# Side-chain preferences of a minibinder against a hemerythrin-like protein

A helical methionine, surrounded by hydrophobic binder side chains, was the most distinctive residue of the site on the target, a hemerythrin-like domain-containing protein from Pseudomonadota. All structures and outcomes described here were predicted computationally, and none was tested in the laboratory.

Target sequence: MSYLEQSLGQLARRIPGATGLFDAHQLDFCCAGNRSLRTATQSLGIDPQPLEEALQALEQRATPEPAQDWSSASDAQLITHLLVRYHAVHREQLPELIRLARRVEQVHGDREDCPNGLADHLEAMAQELDSHMRKEELVLFPMITQGRGGMANMPIAAMRAEHDDHGSELRRLDALTQGITPPRDACTTWRALYTGLRSFRDDLIQHIHTENNILFERFAPAQVL

Starting 63-residue minibinder: MTLKELIEKIEEIGRKYGNKNRSARLYMRLFRRLLKELEEDGNKDEELFEYFYESVRIFMALQ

Predicted structure:
């Protein structure tokens, strides 16, 4: 089915990132979510084609990737994959998730099942994850790609320690959101938030796995685990 | 730079940033061990020492 024929509410719930796109174009997915993308864009007099292209890009990013044997990939190929599939994607996801979390907390903050504190937690995670990824991008990955992989064990040890912290942050995210489980009566914004949170969580887990268990194992000295 | 100069610069960075969090403390501990090994081996590769300084400087500035 074409995106034009789908409602703003359906698109917002199904496609991580769609709420940010709609908000940027002043498309009312919360109160007028039953309107199709076609009707809503006609009503505002805007061209729907850039929105369709953006929605397709967002949905393709959420689609499971084809199986790859990263254990046999070169360091450069694996690092490119990490940068494109995870580092860039996390940076795109998190600002929208923070904004959605603040909106849910503002609107539903008196409900017992509201994830109060989630926006602040996501903001802290985003800052820590950006710092973490920049250390990989500016220090560790250049060491590897420029033939200085023999020096990588020190930044790798620090990155592994930070990955443990990210695991703890994901456990707190799960605790705040009841395992990223929306209440039965959650509104469109709330459901879109939790869809995006699950995508972010699953991406970060796979990101950590790929670094810890595939890339970093190529450089670590033999140790008893 | 010389190894002596590298050691001095790394300790300055460690005083400023080296206790900021667990990752910074771990990195400094491992790097100090590396510096001791370089000294014991009599390593004089000054281009390598400049690379080490820049790597530590960038890493710690991001903490």
């Amino acid at each position: 089915m074409s995106y034009l024929e789908q409602s703003l509410g359906q698109l917002a719930r199904r496609i991580p990132g769609a709420t940010g796109l709609f908000d940027a174009h002043q498309l009312d997915f919360c109160c007028a979510g039953n309107r199709s993308l076609r009707t809503a864009t006609q009503s505002l007099g805007i061209d729907p084609q850039p929105l369709e292209e953006a929605l397709q890009a967002l949905e393709q990013r959420a689609t499971p990737e084809p199986a790859q044997d990263w254990s046999s990939a070169s360091d450069a190929q694996l690092i490119t994959h990490l940068l494109v599939r995870y580092h860039a994607v996390h940076r795109e996801q998190l600002p929208e998730l923070i904004r959605l979390a603040r909106r849910v907390e503002q609107v539903h903050g008196d409900r017992e099942d509201c994830p109060n504190g989630l926006a602040d937690h996501l903001e802290a995670m985003a800052q820590e994850l950006d710092s973490h990824m920049r250390k990989e991008e500016l220090v560790l990955f250049p060491m590897i790609t420029q033939g200085r992989g023999g020096m990588a064990n020190m930044p790798i040890a620090a990155m592994r320690a930070e990955h443990d912290d990210h695991g703890s942050e994901l456990r707190r995210l799960d605790a705040l959101t009841q395992g990223i489980t929306p209440p039965r009566d959650a509104c469109t914004t709330w459901r879109a938030l939790y869809t995006g949170l699950r995508s972010f969580r699953d991406d970060l887990i796979q990101h950590i796995h790929t670094e810890n268990n595939i890339l970093f194992e190529r450089f670590a000295p033999a140790q008893v685990l | 730079m010389t190894l002596k100069e590298l050691i001095e610069k790394i300790e300055e960075i460690g005083r400023k940033y080296g206790n900021k969090n667990r990752s910074a403390r771990l990195y400094m501990r491992l790097f100090r061990r590396l510096l001791k090994e370089l000294e014991e081996d009599g390593n004089k590769d000054e281009e390598l020492f400049e690379y080490f300084y820049e790597s530590v400087r960038i890493f710690m500035a991001l903490q």

Binder helix 2 covered that methionine, M154, and extended to target E162, while helix 3 ran from target M151 toward K135. Each mutant was built from, and compared with, the best design so far, called the incumbent. All mutations were in the binder.

## Helix 3 near target R148 and M151

L48F was strongly disfavored by the calculation. The helix 3 leucine had only grazed target R148 and M151, and with phenylalanine the binder could not be placed reliably. The rigid ring may have been too bulky for this edge.

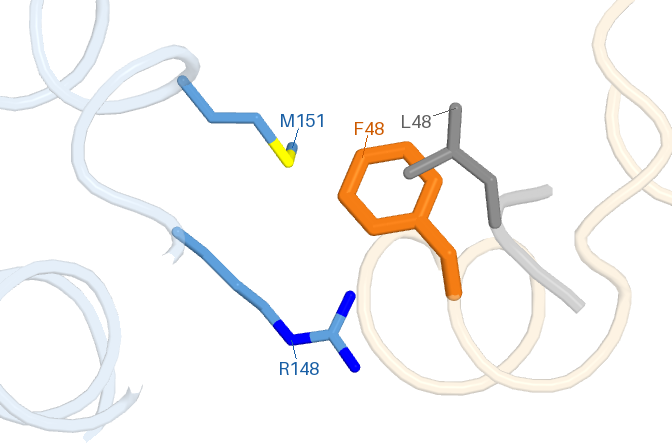
L48F beside target R148 and M151, with the old side chain in gray, the new one in orange and target residues in blue. Here and below, any dashes link polar atoms that lie close in one sampled model; the text goes by what most predictions agree on, which may be fewer bonds.

The calculation also weighed heavily against Y51W/L62Q. Binder Y51 had rested on target M143, R148 and M151, while binder L62 lay against target R134 and K135 and made a backbone hydrogen bond to S131. The mutant had no well-defined docking position, and neither mutation could be blamed individually.

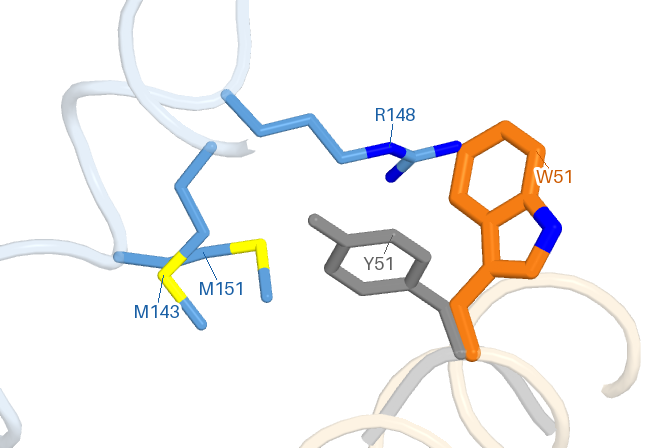
Y51W overlaid on the earlier design's pose, with target M143, R148 and M151.

## Helix 2 at target A157

L26I was strongly favored by the calculation and became the incumbent. Both isomers sat against target A157, so the contacts did not explain the gain. Isoleucine branches closer to the backbone and may have fitted the small alanine more snugly.

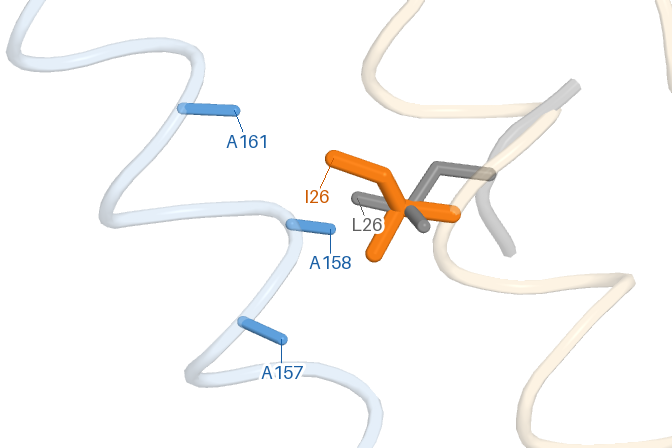
L26I with target A157, A158 and A161.

## The C-terminal end of helix 3

I58R/L62S was disfavored. Binder I58 had made hydrophobic contact with target L138 and V139, close to where binder L62 met target R134 and K135. Neither replacement held a consistent contact, and the binder docked differently. A charge and a short polar group were probably poor substitutes for these aliphatic side chains.

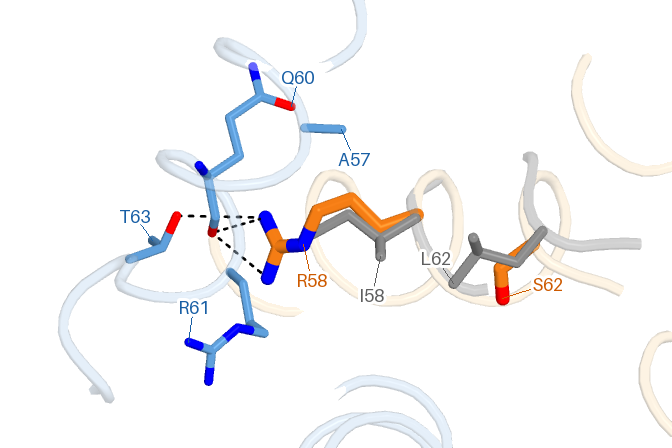
I58R/L62S with target A57, Q60, R61 and T63, the old binder overlaid on the mutant's pose.

On its own, L62S was disfavored by a wide margin, and no dependable complex emerged. Serine was probably too short to lie along the hydrocarbon stems of target R134 and K135 as leucine had. Why the penalty was smaller alongside I58R was unclear.

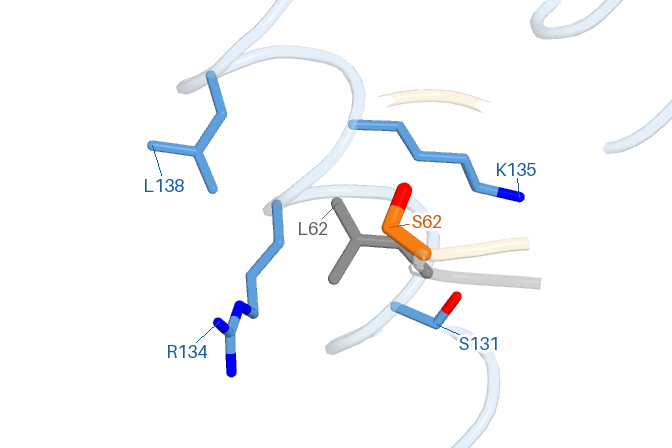
L62S overlaid on the earlier design's pose, with target S131, R134, K135 and L138.

## The surface around target A157 and A158

The calculation was essentially indifferent to I26V/R33E, and the incumbent stayed. Valine kept the contact with target A157. Farther along helix 2, R33 had brushed target Q223 and L225, whereas glutamate found no lasting partner.

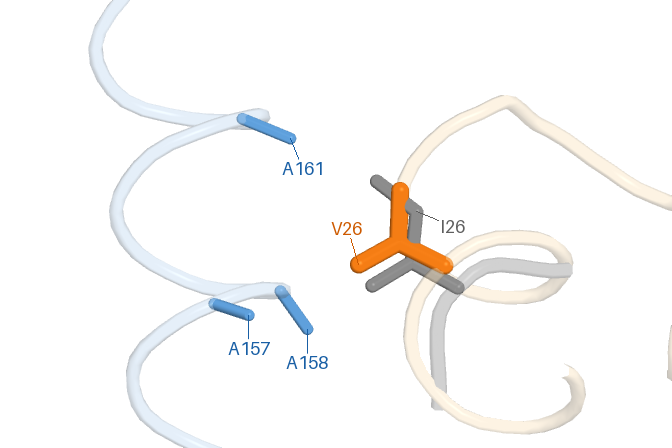
I26V from the double mutant, with target A157, A158 and A161.

I26V alone was strongly disfavored. Valine still met target A157, but binder I58 lost its contact with target L138, suggesting that removing one carbon altered how the binder sat. R33E had apparently offset this cost in the double mutant, although its contacts did not show how.

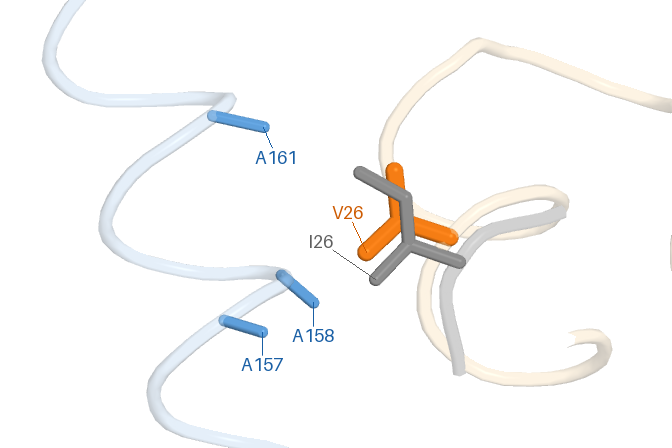
I26V as a single mutation, with target A157, A158 and A161.

F59L, in helix 3, was sharply disfavored by the calculation. The phenylalanine had nestled among target K135, V139, A158 and M159, and leucine left the binder's placement uncertain. Hydrophobicity alone seemed insufficient, since spanning these residues probably required the reach and broad face of the ring.

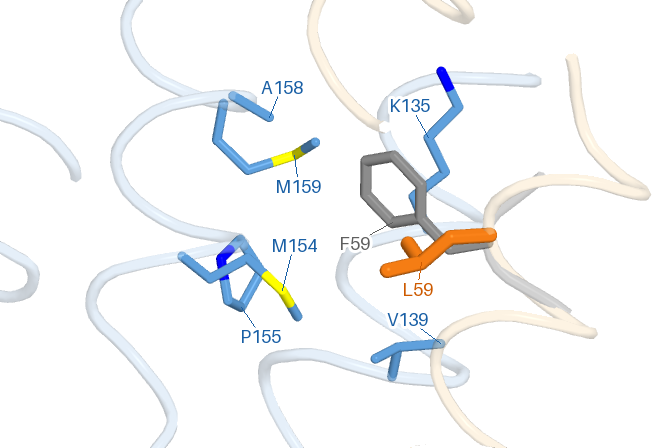
F59L with target K135, V139, M154, P155, A158 and M159.

## Helix 2 over target M154

The calculation strongly disfavored Y27I/L62S. Binder Y27 had covered target M154 and P155, but the mutant moved to another surface, with I27 against target T80 and V84 and S62 just reaching target A76. Because L62S was damaging by itself, the effect of Y27I could not be judged.

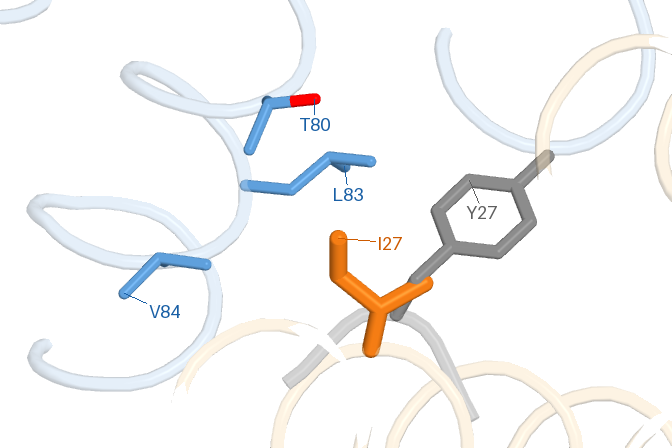
Y27I with target T80, L83 and V84, the old binder overlaid on the mutant's pose.

Y27M was heavily disfavored as well. Methionine retained target M154 and P155 and added A158, while binder R22 and F52 gained contacts with target A161 and M154, respectively. Binder I58, however, parted from target L138. Added contacts thus did not ensure a better design, and the flat tyrosine ring may have seated the helix better than a flexible chain.

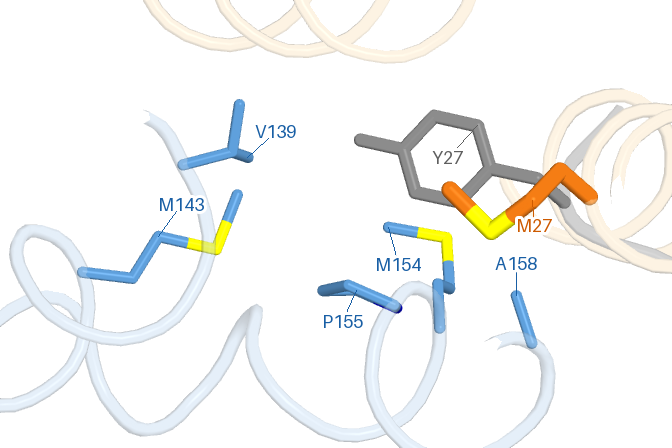
Y27M with target V139, M143, M154, P155 and A158.

F31V/L34F was favored by the calculation and joined L26I in the incumbent. Both original residues had lain against target M154. Valine now only skimmed it, but F34 covered both target M151 and M154, and binder F52 also reached M154. Moving the ring one helical turn may have enclosed the methionines better, as their polarizable sulfur pairs well with aromatic groups. The two mutations were not tested separately.

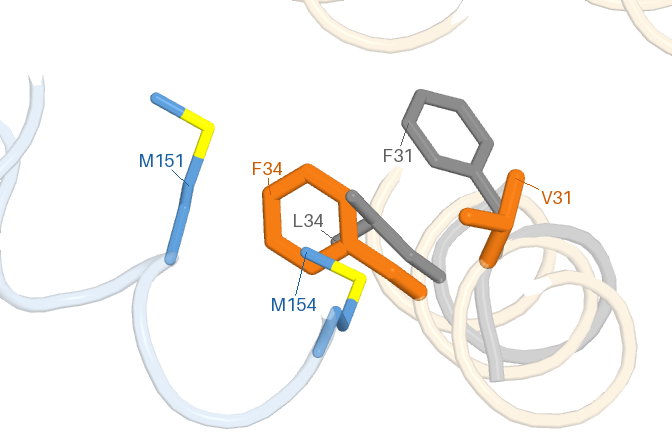
F31V/L34F with target M151 and M154.

## The region between target K135 and E162

Against this incumbent, Y27R was strongly disfavored. Arginine left target M154 and P155 and lay against target K135, bringing like charges together. Binder V31 and F59 gained contact with M154, but binder S23 and I26 lost their packing against target E162 and A157, and binder L62 lost its backbone hydrogen bond to target S131. Repulsion probably compounded the loss of the ring.

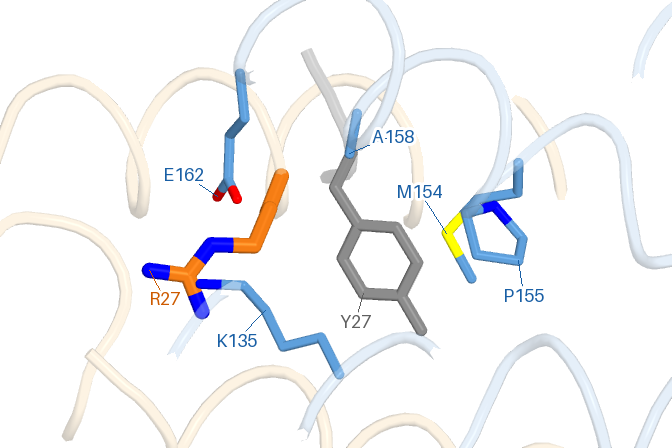
Y27R with target K135, M154, P155, A158 and E162.

S23V/F59Q was disfavored by a large margin. In helix 2, valine touched target A158, A161 and E162 but could not reproduce serine's hydrogen bond to E162. Glutamine kept only target K135, giving up the ring's contacts with V139, P155, A158 and M159, and binder I26 separated from target A157. Gains elsewhere did not compensate: binder R22 formed a salt bridge with target D165 and a hydrogen bond to the A161 backbone, and binder Y27 reached target A158. The result was consistent with F59L, although S23V may have contributed.

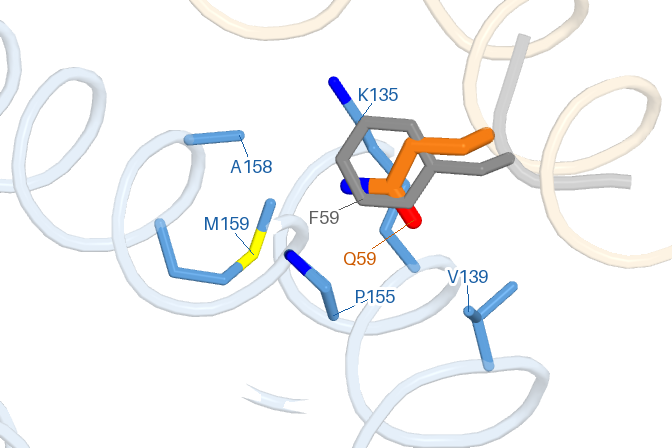
F59Q with target K135, V139, P155, A158 and M159.

## The rim of the interface

Y51F was neither favored nor disfavored, and tyrosine was retained. Phenylalanine preserved the contacts with target R148 and M151 and added M143. The ring therefore appeared sufficient here without its hydroxyl.

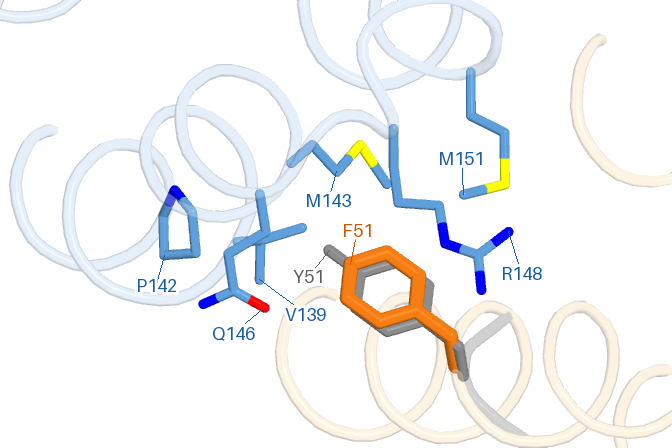
Y51F with target V139, P142, M143, Q146, R148 and M151.

The calculation disfavored R22Y/V31G, both in helix 2. Tyrosine settled against target A161, where arginine had only lightly touched A161 and D164. Glycine, like valine, scarcely reached target M154, and binder F59 lost contact with target P155. Glycine's flexibility may have loosened the helix, but the two effects could not be separated.

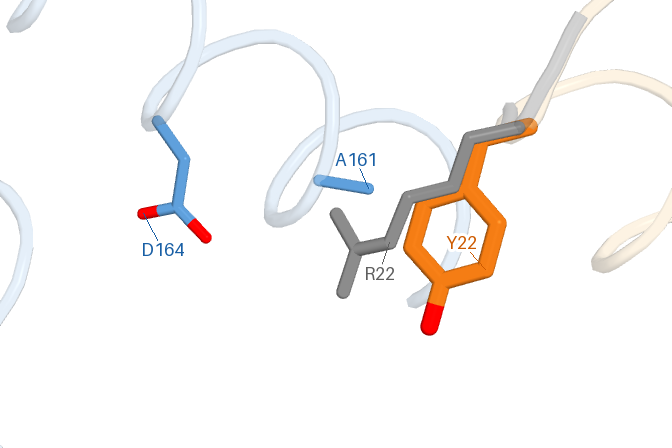
R22Y with target A161 and D164.

L30Q made no appreciable difference to the calculation and was not carried forward. Glutamine kept the helix 2 leucine's contact with target M154 and also met A157. Its methylene groups presumably supplied enough nonpolar surface.

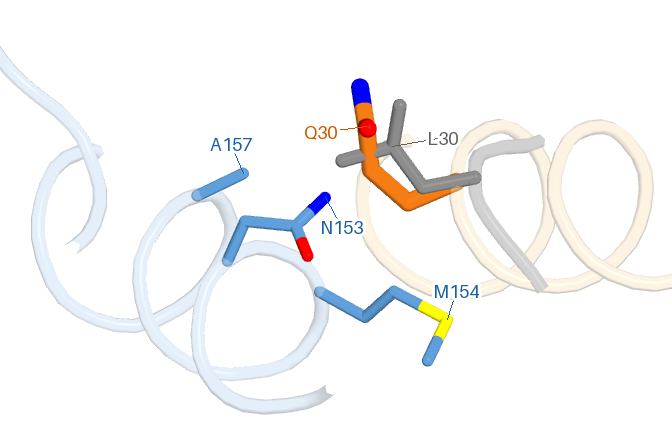
L30Q with target N153, M154 and A157.

L62E came out about level with the incumbent, which was kept. Glutamate maintained the backbone hydrogen bond to target S131 and the packing against R134 and K135, and added a salt bridge to R134. Unlike serine, it seemed long enough to replace leucine, with the ion pair perhaps just repaying the cost of partly burying a charge.

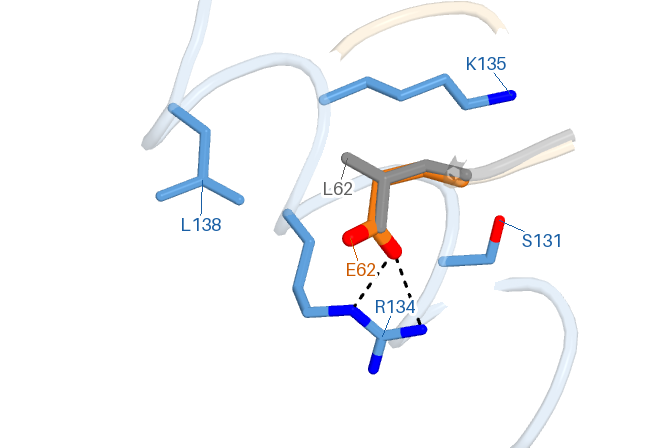
L62E with target S131, R134, K135 and L138.

## The interface as a whole

The best design was L26I/F31V/L34F. The calculation strongly favored it over the start, and its interface was predicted with confidence.

Final sequence: MTLKELIEKIEEIGRKYGNKNRSARIYMRLVRRFLKELEEDGNKDEELFEYFYESVRIFMALQ

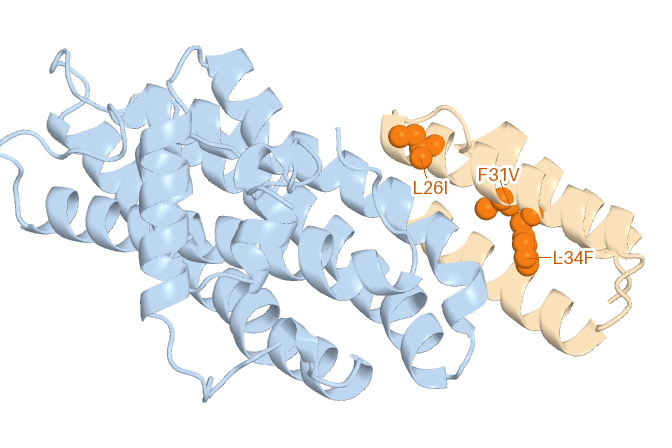
The final complex, with the target in pale blue, the binder in pale orange and the L26I/F31V/L34F side chains as orange spheres.

The predictions favored a binder that covered the target's nonpolar center with aromatic rings: F59 among target K135, V139, P155, A158 and M159, Y27 over target M154 and P155, and F34, paired with V31, across target M151 and M154. They preferred isoleucine at binder position 26, opposite target A157. The best design also kept I58 against target V139 and hydrogen bonds from S23 and Q63 to target E162 and K135, although none of these was varied alone.

The rim allowed more choice, accepting tyrosine or phenylalanine at binder position 51, leucine or glutamine at 30, and leucine or glutamate at 62. The predictions argued against removing the ring at 27 or 59, enlarging L48 to phenylalanine, shortening L62 to serine, or trimming I26 to valine by itself. Arginine at 58, glycine at 31 and tryptophan at 51 were also suspect, though each was disfavored only as part of a double mutant.